The binder covers a patch of loops on an M20/M25/M40 family metallo-hydrolase from Nocardia, where nonpolar side chains mix with charged groups and exposed backbone. All structures and binding effects here are computed, not observed.

Target: MPSSTTTFPDQLSRLLPEAELVRLAAELTAIPSFTGQETPLAVHVRNALLRNDIHAYHQEVQPGRLQTIARLGPETGTPALLLNGHLDMDPLGHDQPRTPFTARRDGDRLYGAGLHHMKSGLAAILGAAIMVRRSGIALRRPLLLEFVVGELQGGTGTGHALRSGLTADAAVVPEPSSVRRVITRTAGVHKFAVDMPPMDRPADCAVVRDITELLAQVSDFRVEERGLALPYSYCGNDTTHLSRAGIECCLFGPRGAGPDTEHHVLISEMRACADTLALLAARRCG

Starting binder: MVSEEVRKEVKEVVGEDDPELEESLVEMIEELAKRFDLSLEEAKRVVFKGYRKEAELFKENGIPIKYLMQVFFKTLVKILAYYGAEGVLR

Folding the sequences together gives this model.
């Protein structure tokens, strides 16, 4: 009989302690990344990946405007899974805390500009990749990561990545839907110099079923809504372009709670999202 | 469809002769009214307040104004989803 067996799900908190996940999010918060000004954050993300022995490089979307691409597993072959999130953040409003670029923890809430949309999702992507890398699991198909510019402009960076030949069988974009929702339907827009087709994928497609199962395995959270759910079904995002390209994709990401949700994220949701994405990557790519 | 009075107000909000921007704001009023089941008057007030505020925030944060209309629509849709028209107009 085996003397001791440790599986990947049992290792997650040891592979990436909560404090390290929070530190990843805090580091992202510390670097302003308004539309057109994403490059310093792209550089930070690449350096964070390289420090964790994850291959990463830049794409130049426009002169001086960089985004970051990373890959785990085999050097060739179609990625089984893409984790995509945008670097650009909303402008600071007048109701921002005095120190918006310094993350502040208050219990389960982590406050900071851009954590809501969507730097906590970026931290979840980084966290998932780091856990997979540290686990030593041999991936049979690549895991692709995209940290893109210009989502607020209608997905400029994701469009560039697609035109450069990057693709995958499935994708997850951790916009702040909450981990209780997996969104596969969004409204489209073809106005205002923005071209975002609708996303209209089945609420019970394979990626949704995987996320539903895996979230329940790593947390007390349960997926409560699938397919169409507000607020994120009202407008397109990077999934719009990915879905048009034939990728089986969805929104699934950490969120805050209550009336000040725009100013924070729940650390518990960020943890659950990172853990679910790590298990999804192991399942799809391993 | 918006009225001639609303189109005149759009010209005042824009403040300069920019027919493409004017039509974009008109289309935004119509789209938000339909998407969020708002009256055209409510959608108009939301768009005008939002436009003035977003332009100010771009300036204060040093964001290139050439990105304004692309970003503005997505921002306003998100705010309406969180706070409704009343919350935006406050």
């Amino acid at each position: 009989m085996p003397s001791s067996t440790t599986t990947f799900p049992d290792q997650l908190s040891r592979l990436l302690p909560e404090a390290e996940l929070v530190r990843l999010a805090a580091e992202l918060t510390a670097i302003p990344s308004f539309t057109g000004q994403e490059t310093p954050l792209a550089v930070h993300v690449r350096n964070a990946l390289l420090r964790n022995d994850i291959h990463a490089y830049h794409q130049e979307v426009q002169p001086g405007r960089l985004q970051t691409i990373a890959r785990l597993g085999p050097e060739t072959g179609t990625p089984a899974l893409l984790l995509n999130g945008h670097l650009d953040m909303d402008p600071l409003g007048h109701d921002q805390p005095r120190t918006p670029f310094t993350a502040r923890r208050d219990g389960d809430r982590l406050y900071g500009a851009g954590l809501h949309h969507m730097k906590s999702g970026l931290a979840a992507i980084l966290g998932a990749a780091i856990m997979v890398r540290r686990s030593g699991i041999a991936l049979r198909r690549p895991l692709l990561l995209e940290f893109v510019v210009g989502e607020l402009q209608g997905g400029t960076g994701t469009g560039h990545a697609l035109r450069s030949g990057l693709t995958a069988d499935a994708a997850v974009v951790p916009e702040p839907s909450s981990v209780r929702r997996v969104i596969t339907r969004t409204a489209g827009v073809h106005k205002f110099a923005v071209d975002m087709p609708p996303m209209d994928r089945p609420a019970d497609c394979a990626v949704v079923r995987d996320i539903t199962e895996l979230l329940a395995q790593v947390s007390d959270f349960r997926v409560e809504e699938r397919g169409l759910a507000l607020p994120y079904s009202y407008c397109g995002n990077d999934t719009t372009h990915l879905s048009r390209a034939g990728i089986e994709c969805c929104l699934f990401g950490p969120r805050g709670a209550g009336p000040d949700t725009e100013h924070h994220v729940l650390i518990s949701e960020m943890r659950a999202c990172a853990d679910t994405l790590a298990l999804l990557a192991a399942r799809r790519c391993g | 469809m918006v009225s001639e009075e609303v189109r005149k107000e759009v010209k005042e909000v824009v403040g300069e002769d920019d027919p493409e921007l004017e039509e974009s704001l008109v289309e935004m009023i119509e789209e938000l009214a339909k998407r969020f089941d708002l009256s055209l008057e409510e959608a108009k007030r939301v768009v005008f307040k939002g436009y003035r505020k977003e332009a100010e925030l771009f300036k204060e944060n040093g964001i290139p104004i050439k990105y304004l209309m692309q970003v503005f629509f997505k921002t306003l849709v998100k705010i309406l989803a969180y706070y409704g028209a009343e919350g935006v107009l406050r």

Each step alters the working design, the best binder so far.

## Step 1: L57M

Leu57, in binder helix 3, rests against the target's Pro91, Gly93 and His94. Is L57M predicted to retain less affinity than the working design?

Result: Yes, it retains less. Methionine trades His94 for Leu92, and binder Glu60 loses its hydrogen bond to His94. Leucine's shape may support this edge better.

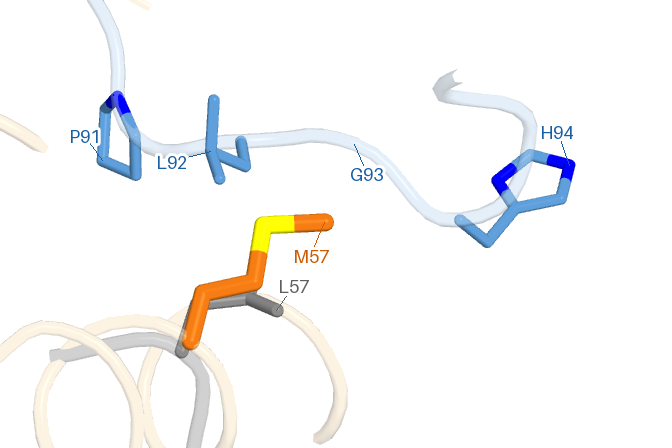
L57M beside target Pro91, Leu92, Gly93 and His94, with the old side chain gray, the new orange and target residues blue. Dashes in these pictures mark polar contacts in a single prediction; the text follows the consensus of the predictions, so the two can differ.

## Step 2: I63P

Ile63, in a binder loop, contacts the target's Phe34 and Pro91. Does predicted binding rise after I63P?

Result: No, it falls sharply, and no reliable pose emerges. Proline may distort the loop while removing nonpolar bulk.

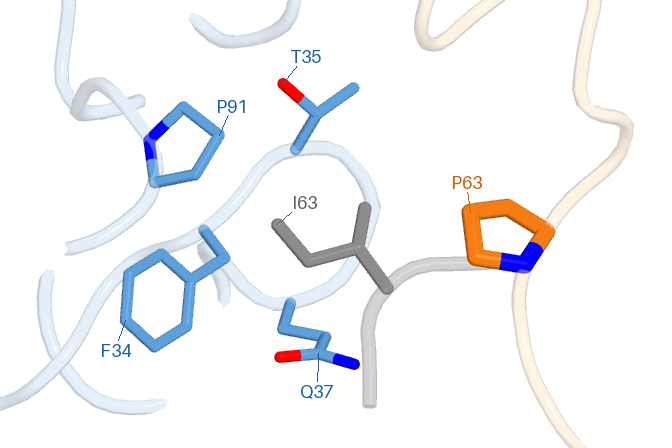
I63P, overlaid on the earlier pose, near target Phe34 and Pro91.

## Step 3: V71Q+V77A+Y82F

In binder helix 4, Val71 touches target Thr35 and Leu152, Val77 touches Cys235, and Tyr82 touches Pro231. Is this variant expected to bind more tightly or more loosely?

Result: Much more loosely. Its placement is uncertain, and no single substitution can be blamed.

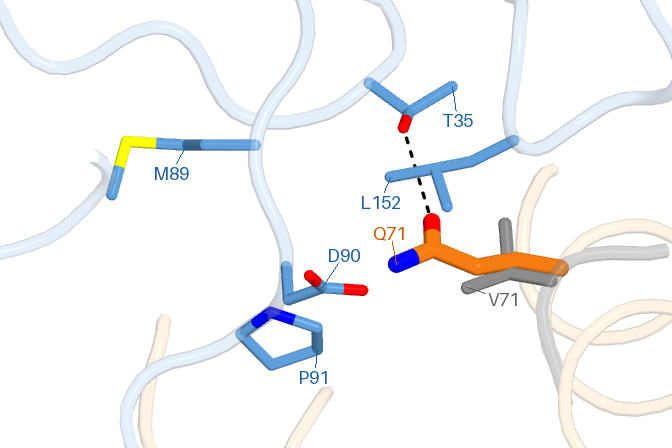
V71Q near target Thr35, Pro91 and Leu152.

## Step 4: M28K+K78H+Y83W

Binder Met28 lies against target Phe192, and Tyr83 against Glu262. Lys78 forms a salt bridge with target Asp90 and a hydrogen bond with His117. True or false: this variant would outperform the working design in predicted binding.

Result: False, it falls far short, without a dependable pose. Losing lysine's charge at 78 or adding one beside Phe192 could contribute.

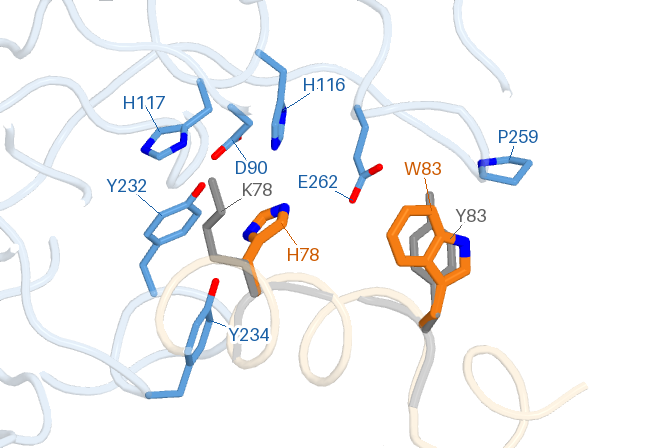
K78H+Y83W, overlaid on the earlier pose, near target Asp90, His117 and Glu262.

## Step 5: Y82F

Binder Tyr82 rests on the target's Pro231. Does Y82F alone retain less predicted affinity?

Result: No, it holds much more and joins the working design. Phe82 keeps Pro231 and adds target Tyr232 and Arg255, while binder Arg35 loses its hydrogen bond to Tyr234's backbone. Without a hydroxyl to keep solvated, the ring probably settles more easily among these side chains.

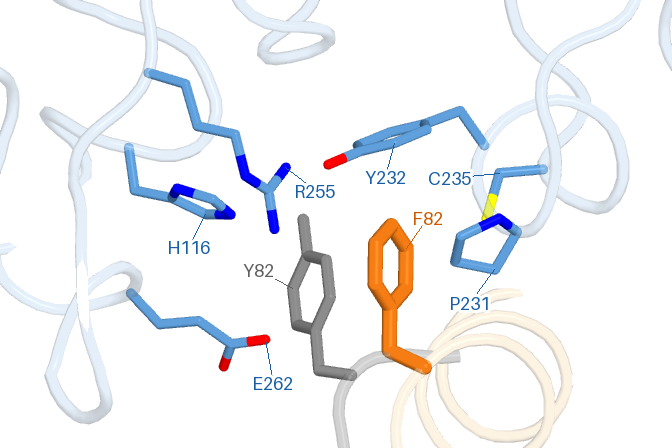
Y82F among target Pro231, Tyr232 and Arg255.

## Step 6: P64K+Y67F+F73Y

Binder Pro64 grazes target Thr35 and Gln37. In helix 4, Tyr67 covers target Thr35, Gly36 and Gln153, and Phe73 covers Val189 and Phe192. Does modelled binding rise?

Result: No, it drops steeply. With no trustworthy pose, contacts cannot explain the loss.

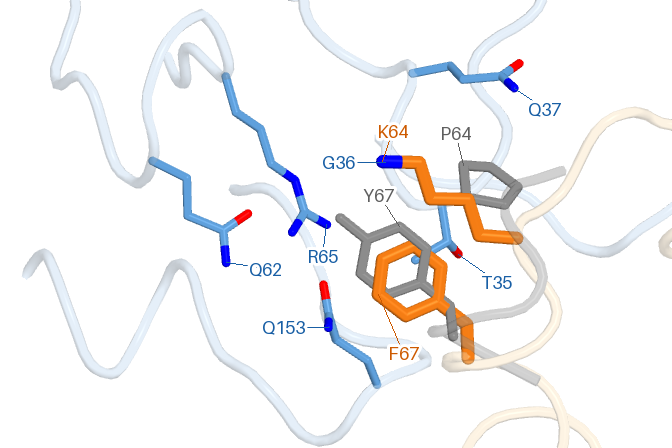
P64K+Y67F near target Thr35, Gln37 and Gln153.

## Step 7: E27N+R35Y+F73R

In binder helix 2, Glu27 touches target Phe192, and Arg35 hydrogen-bonds to Gly188's backbone. Binder Phe73 contacts Val189 and Phe192. Is tighter or looser binding predicted?

Result: Far looser, with no settled pose. Arginine may suit the nonpolar patch at 73 poorly, though its effect is not isolated.

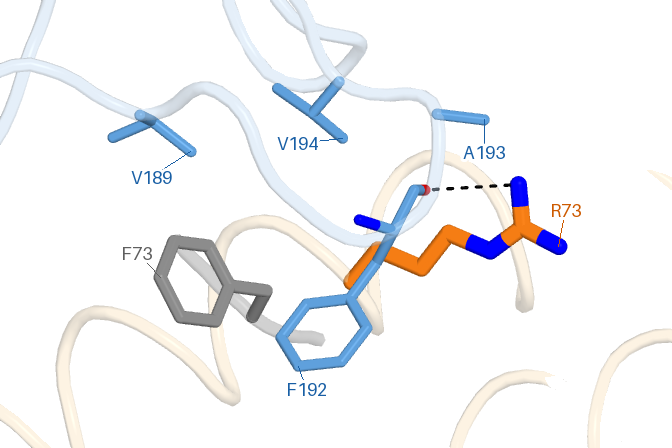
F73R near target Val189 and Phe192.

## Step 8: Y67F

Binder Tyr67 lies over the target's Thr35, Gly36 and Gln153. True or false: Y67F alone would beat the working design in computed binding.

Result: False, it does far worse and cannot be placed reliably. Only the hydroxyl is gone, so it appears important, although tyrosine's packing contacts do not show why.

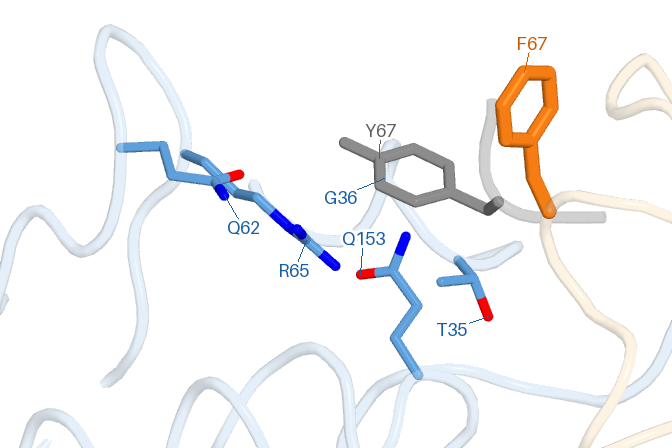
Y67F near target Thr35, Gly36 and Gln153.

## Step 9: S24Y+M28W+E56T

Binder Met28 contacts target Phe192, which Ser24 only brushes, and binder Glu56 skims His94. Is this variant predicted to retain less affinity?

Result: Yes, much less, and its pose is unresolved. The added rings might crowd Phe192.

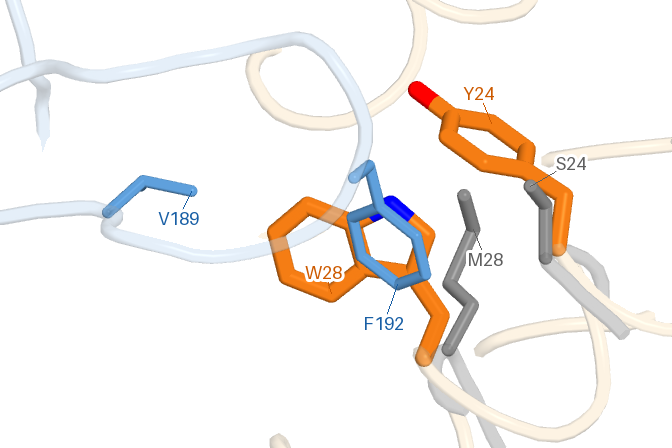
S24Y+M28W near target Val189 and Phe192.

## Step 10: E27R+R35Y+F73V

Binder Glu27 and Phe73 both meet target Phe192, Phe73 also meets Val189, and Arg35 bonds to Gly188's backbone. Does predicted binding rise?

Result: No, it falls a long way. Arg27 scarcely reaches Phe192, Tyr35 makes no lasting contact, and Val73 exchanges Val189 for Val194. Binder Lys78 also loses its salt bridge to Asp90. The damage may be shared.

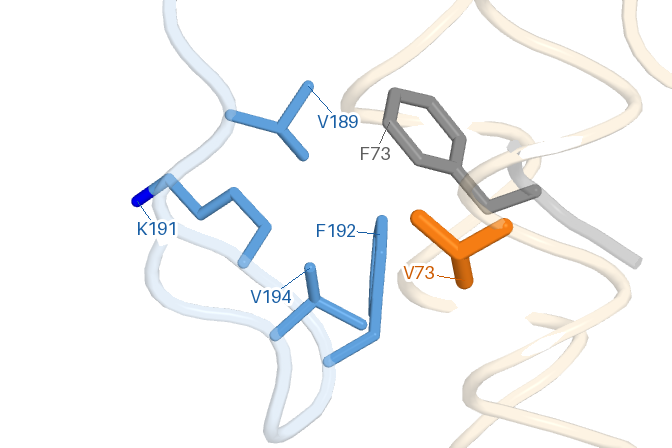
F73V beside target Val189, Phe192 and Val194.

## Step 11: Q70Y

Gln70, in binder helix 4, hydrogen-bonds to target Gln153 and the backbone of Ala193, and touches Val194. Is Q70Y expected to bind more tightly or more loosely?

Result: Much more loosely. Tyr70 contacts target Gly154, Val189, Val194 and Met196 and bonds to Gly236's backbone. Glutamine's hydrogen bonds disappear, as do the Phe192 contacts of binder Glu27 and Glu31. With these neighbours, the ring apparently fails to repay those losses.

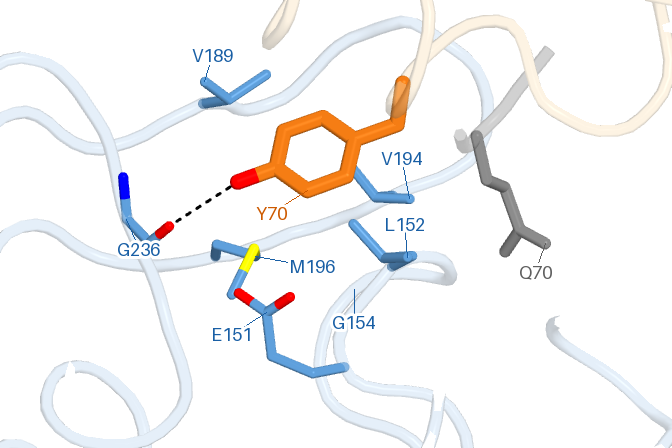
Q70Y among target Gly154, Val189, Val194, Met196 and Gly236.

## Step 12: Y83E

Binder Tyr83 leans on and hydrogen-bonds to the target's Glu262. True or false: Y83E would improve predicted binding.

Result: False, the two roughly tie, and Tyr83 stays. Glu83 brings a like charge near Glu262 at no clear cost, suggesting that this position contributes little.

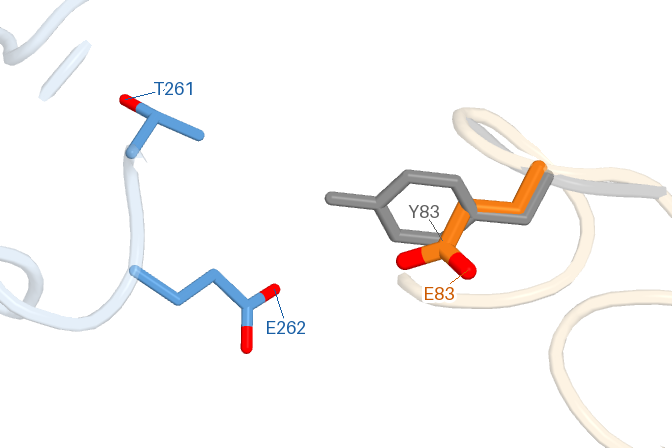
Y83E near target Thr261 and Glu262.

## Step 13: E27M+Y67W+F73M

Binder Glu27 touches target Phe192, Tyr67 covers Thr35, Gly36 and Gln153, and Phe73 meets Val189 and Phe192. Does this variant retain less modelled affinity?

Result: Yes, far less, with no convincing pose. Tryptophan lacks tyrosine's hydroxyl, which fits step 8, but the other substitutions may also matter.

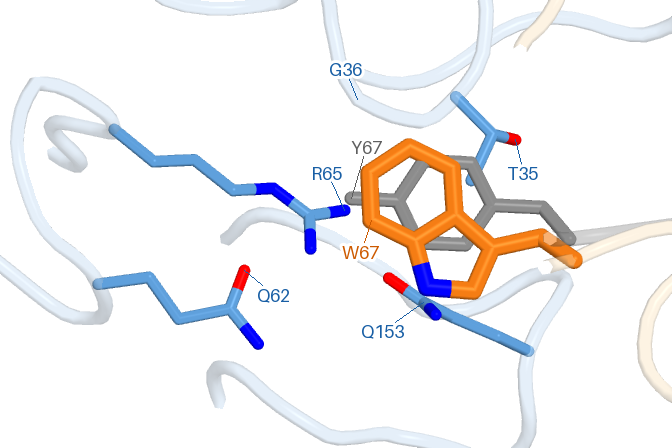
Y67W near target Thr35, Gly36 and Gln153.

## Step 14: L57I

Binder Leu57 now contacts the target's Gly93 and His94. Does predicted binding rise after L57I?

Result: No, it plunges, leaving the pose uncertain. Isoleucine branches closer to the backbone, so, as with methionine, shape seems to count for more than hydrophobicity.

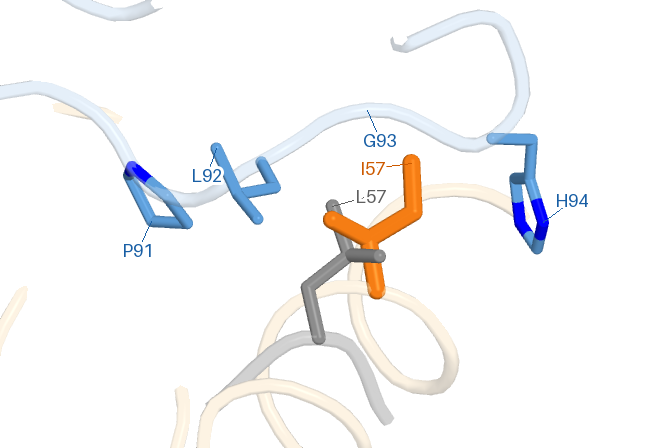
L57I near target Pro91, Gly93 and His94.

## Step 15: Q70Y+V71Q+F72L

Binder Gln70 bonds to target Gln153 and Ala193, Val71 touches Thr35 and Leu152, and Phe72 has no consistent target contact. Is tighter or looser binding predicted?

Result: Tighter, and all three substitutions enter the working design. Tyr70 spreads over target Leu152, Gln153, Gly154, Val194 and Met196. Gln71 keeps Leu152 and hydrogen-bonds to Thr35, while Leu72 remains off the interface. Binder Lys78 gains a salt bridge to Glu262. Since Q70Y alone was harmful, its neighbours probably help it fit, though their roles are not separated.

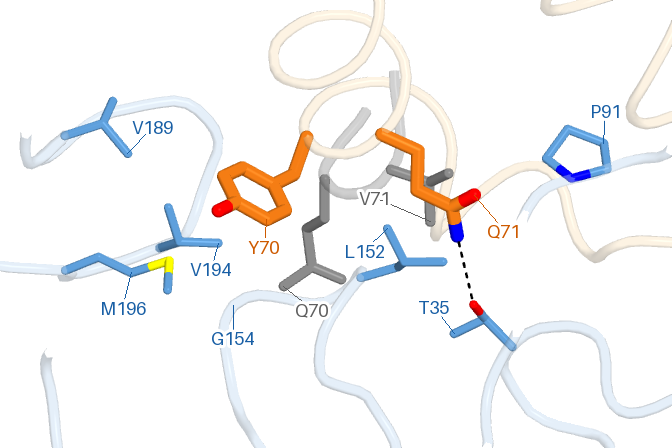
Q70Y+V71Q among target Thr35, Leu152, Val194 and Met196.

## Step 16: S24D+Y70Q+F82M

Binder Ser24 brushes target Phe192, Tyr70 spans Leu152, Gln153, Gly154, Val194 and Met196, and Phe82 meets Pro231, Tyr232, Tyr234 and Arg255. True or false: this variant would win on predicted binding.

Result: False, it loses by a wide margin. Asp24 contacts Phe192, and Gln70 bonds to Ala193's backbone but covers less surface. Met82 only grazes Pro231 and Arg255. Lost aromatic packing is a plausible cause.

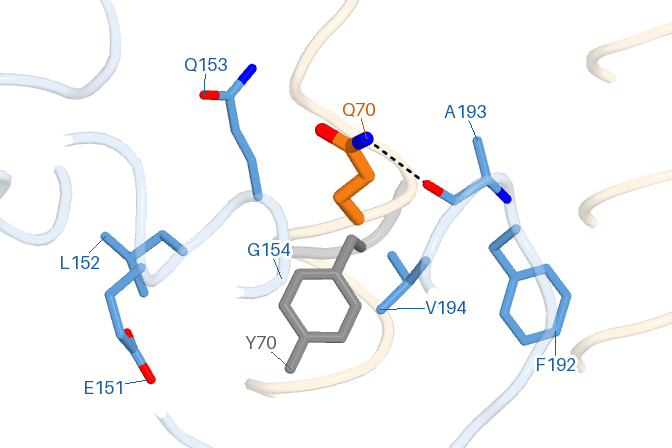
Y70Q near target Gln153, Ala193 and Val194.

## Step 17: R35Q+Y67L+K78V

Binder Arg35 bonds to target Gly188's backbone, and Tyr67 covers Thr35, Gly36 and Gln153. Lys78 lies along Tyr234 and pairs with Glu262. Is this variant predicted to retain less affinity?

Result: Yes, much less. Gln35 merely skims Tyr234, Leu67 loses Gly36, and Val78 only brushes Cys235. The shorter side chains give up a hydrogen bond, a salt bridge and packing, any of which could matter.

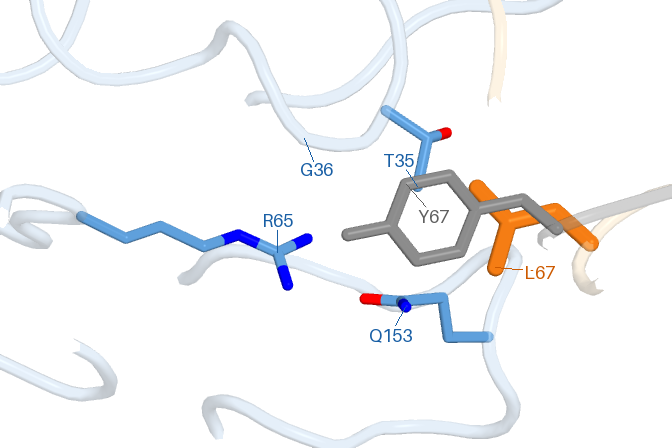
Y67L near target Thr35, Gly36 and Gln153.

## What the target wants

The best design comes from step 15 and carries Q70Y+V71Q+F72L+Y82F. It is predicted to bind far better than the start, with a confidently modelled interface.

Final binder: MVSEEVRKEVKEVVGEDDPELEESLVEMIEELAKRFDLSLEEAKRVVFKGYRKEAELFKENGIPIKYLMYQLFKTLVKILAFYGAEGVLR

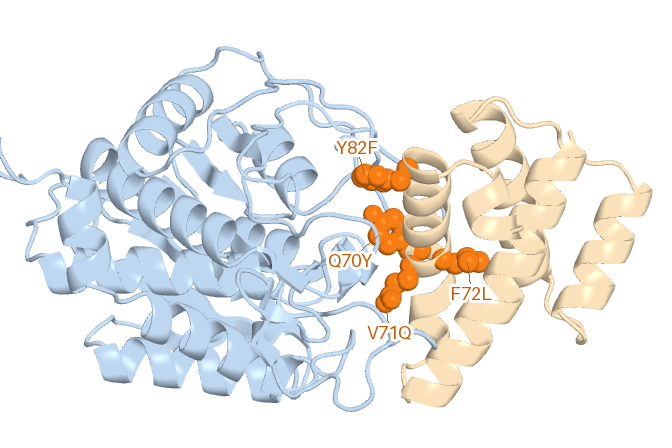
The final complex, with the target pale blue, the binder pale orange and substituted side chains as orange spheres.

The predictions favor aromatic side chains along binder helix 4. The clearest cases are phenylalanine at 82, against target Pro231, Tyr232, Tyr234 and Arg255, and tyrosine at 67, over Thr35, Gly36 and Gln153. Tyrosine at 70 is favored only in combination with Gln71 and Leu72. Around target Phe34, Pro91 and His94, binder Leu57 and Ile63 are preferred to the replacements tried.

The models also support keeping binder Met28 and Phe73 against Phe192, Arg35 at Gly188's backbone, and Lys78 beside Glu262, although these were changed only in groups. Binder Lys74 pairs with Glu151 but is untested, and position 83 tolerates glutamate.

The predictions argue against proline at 63, methionine or isoleucine at 57, removing the hydroxyl at 67 or restoring it at 82, and introducing Tyr70 alone.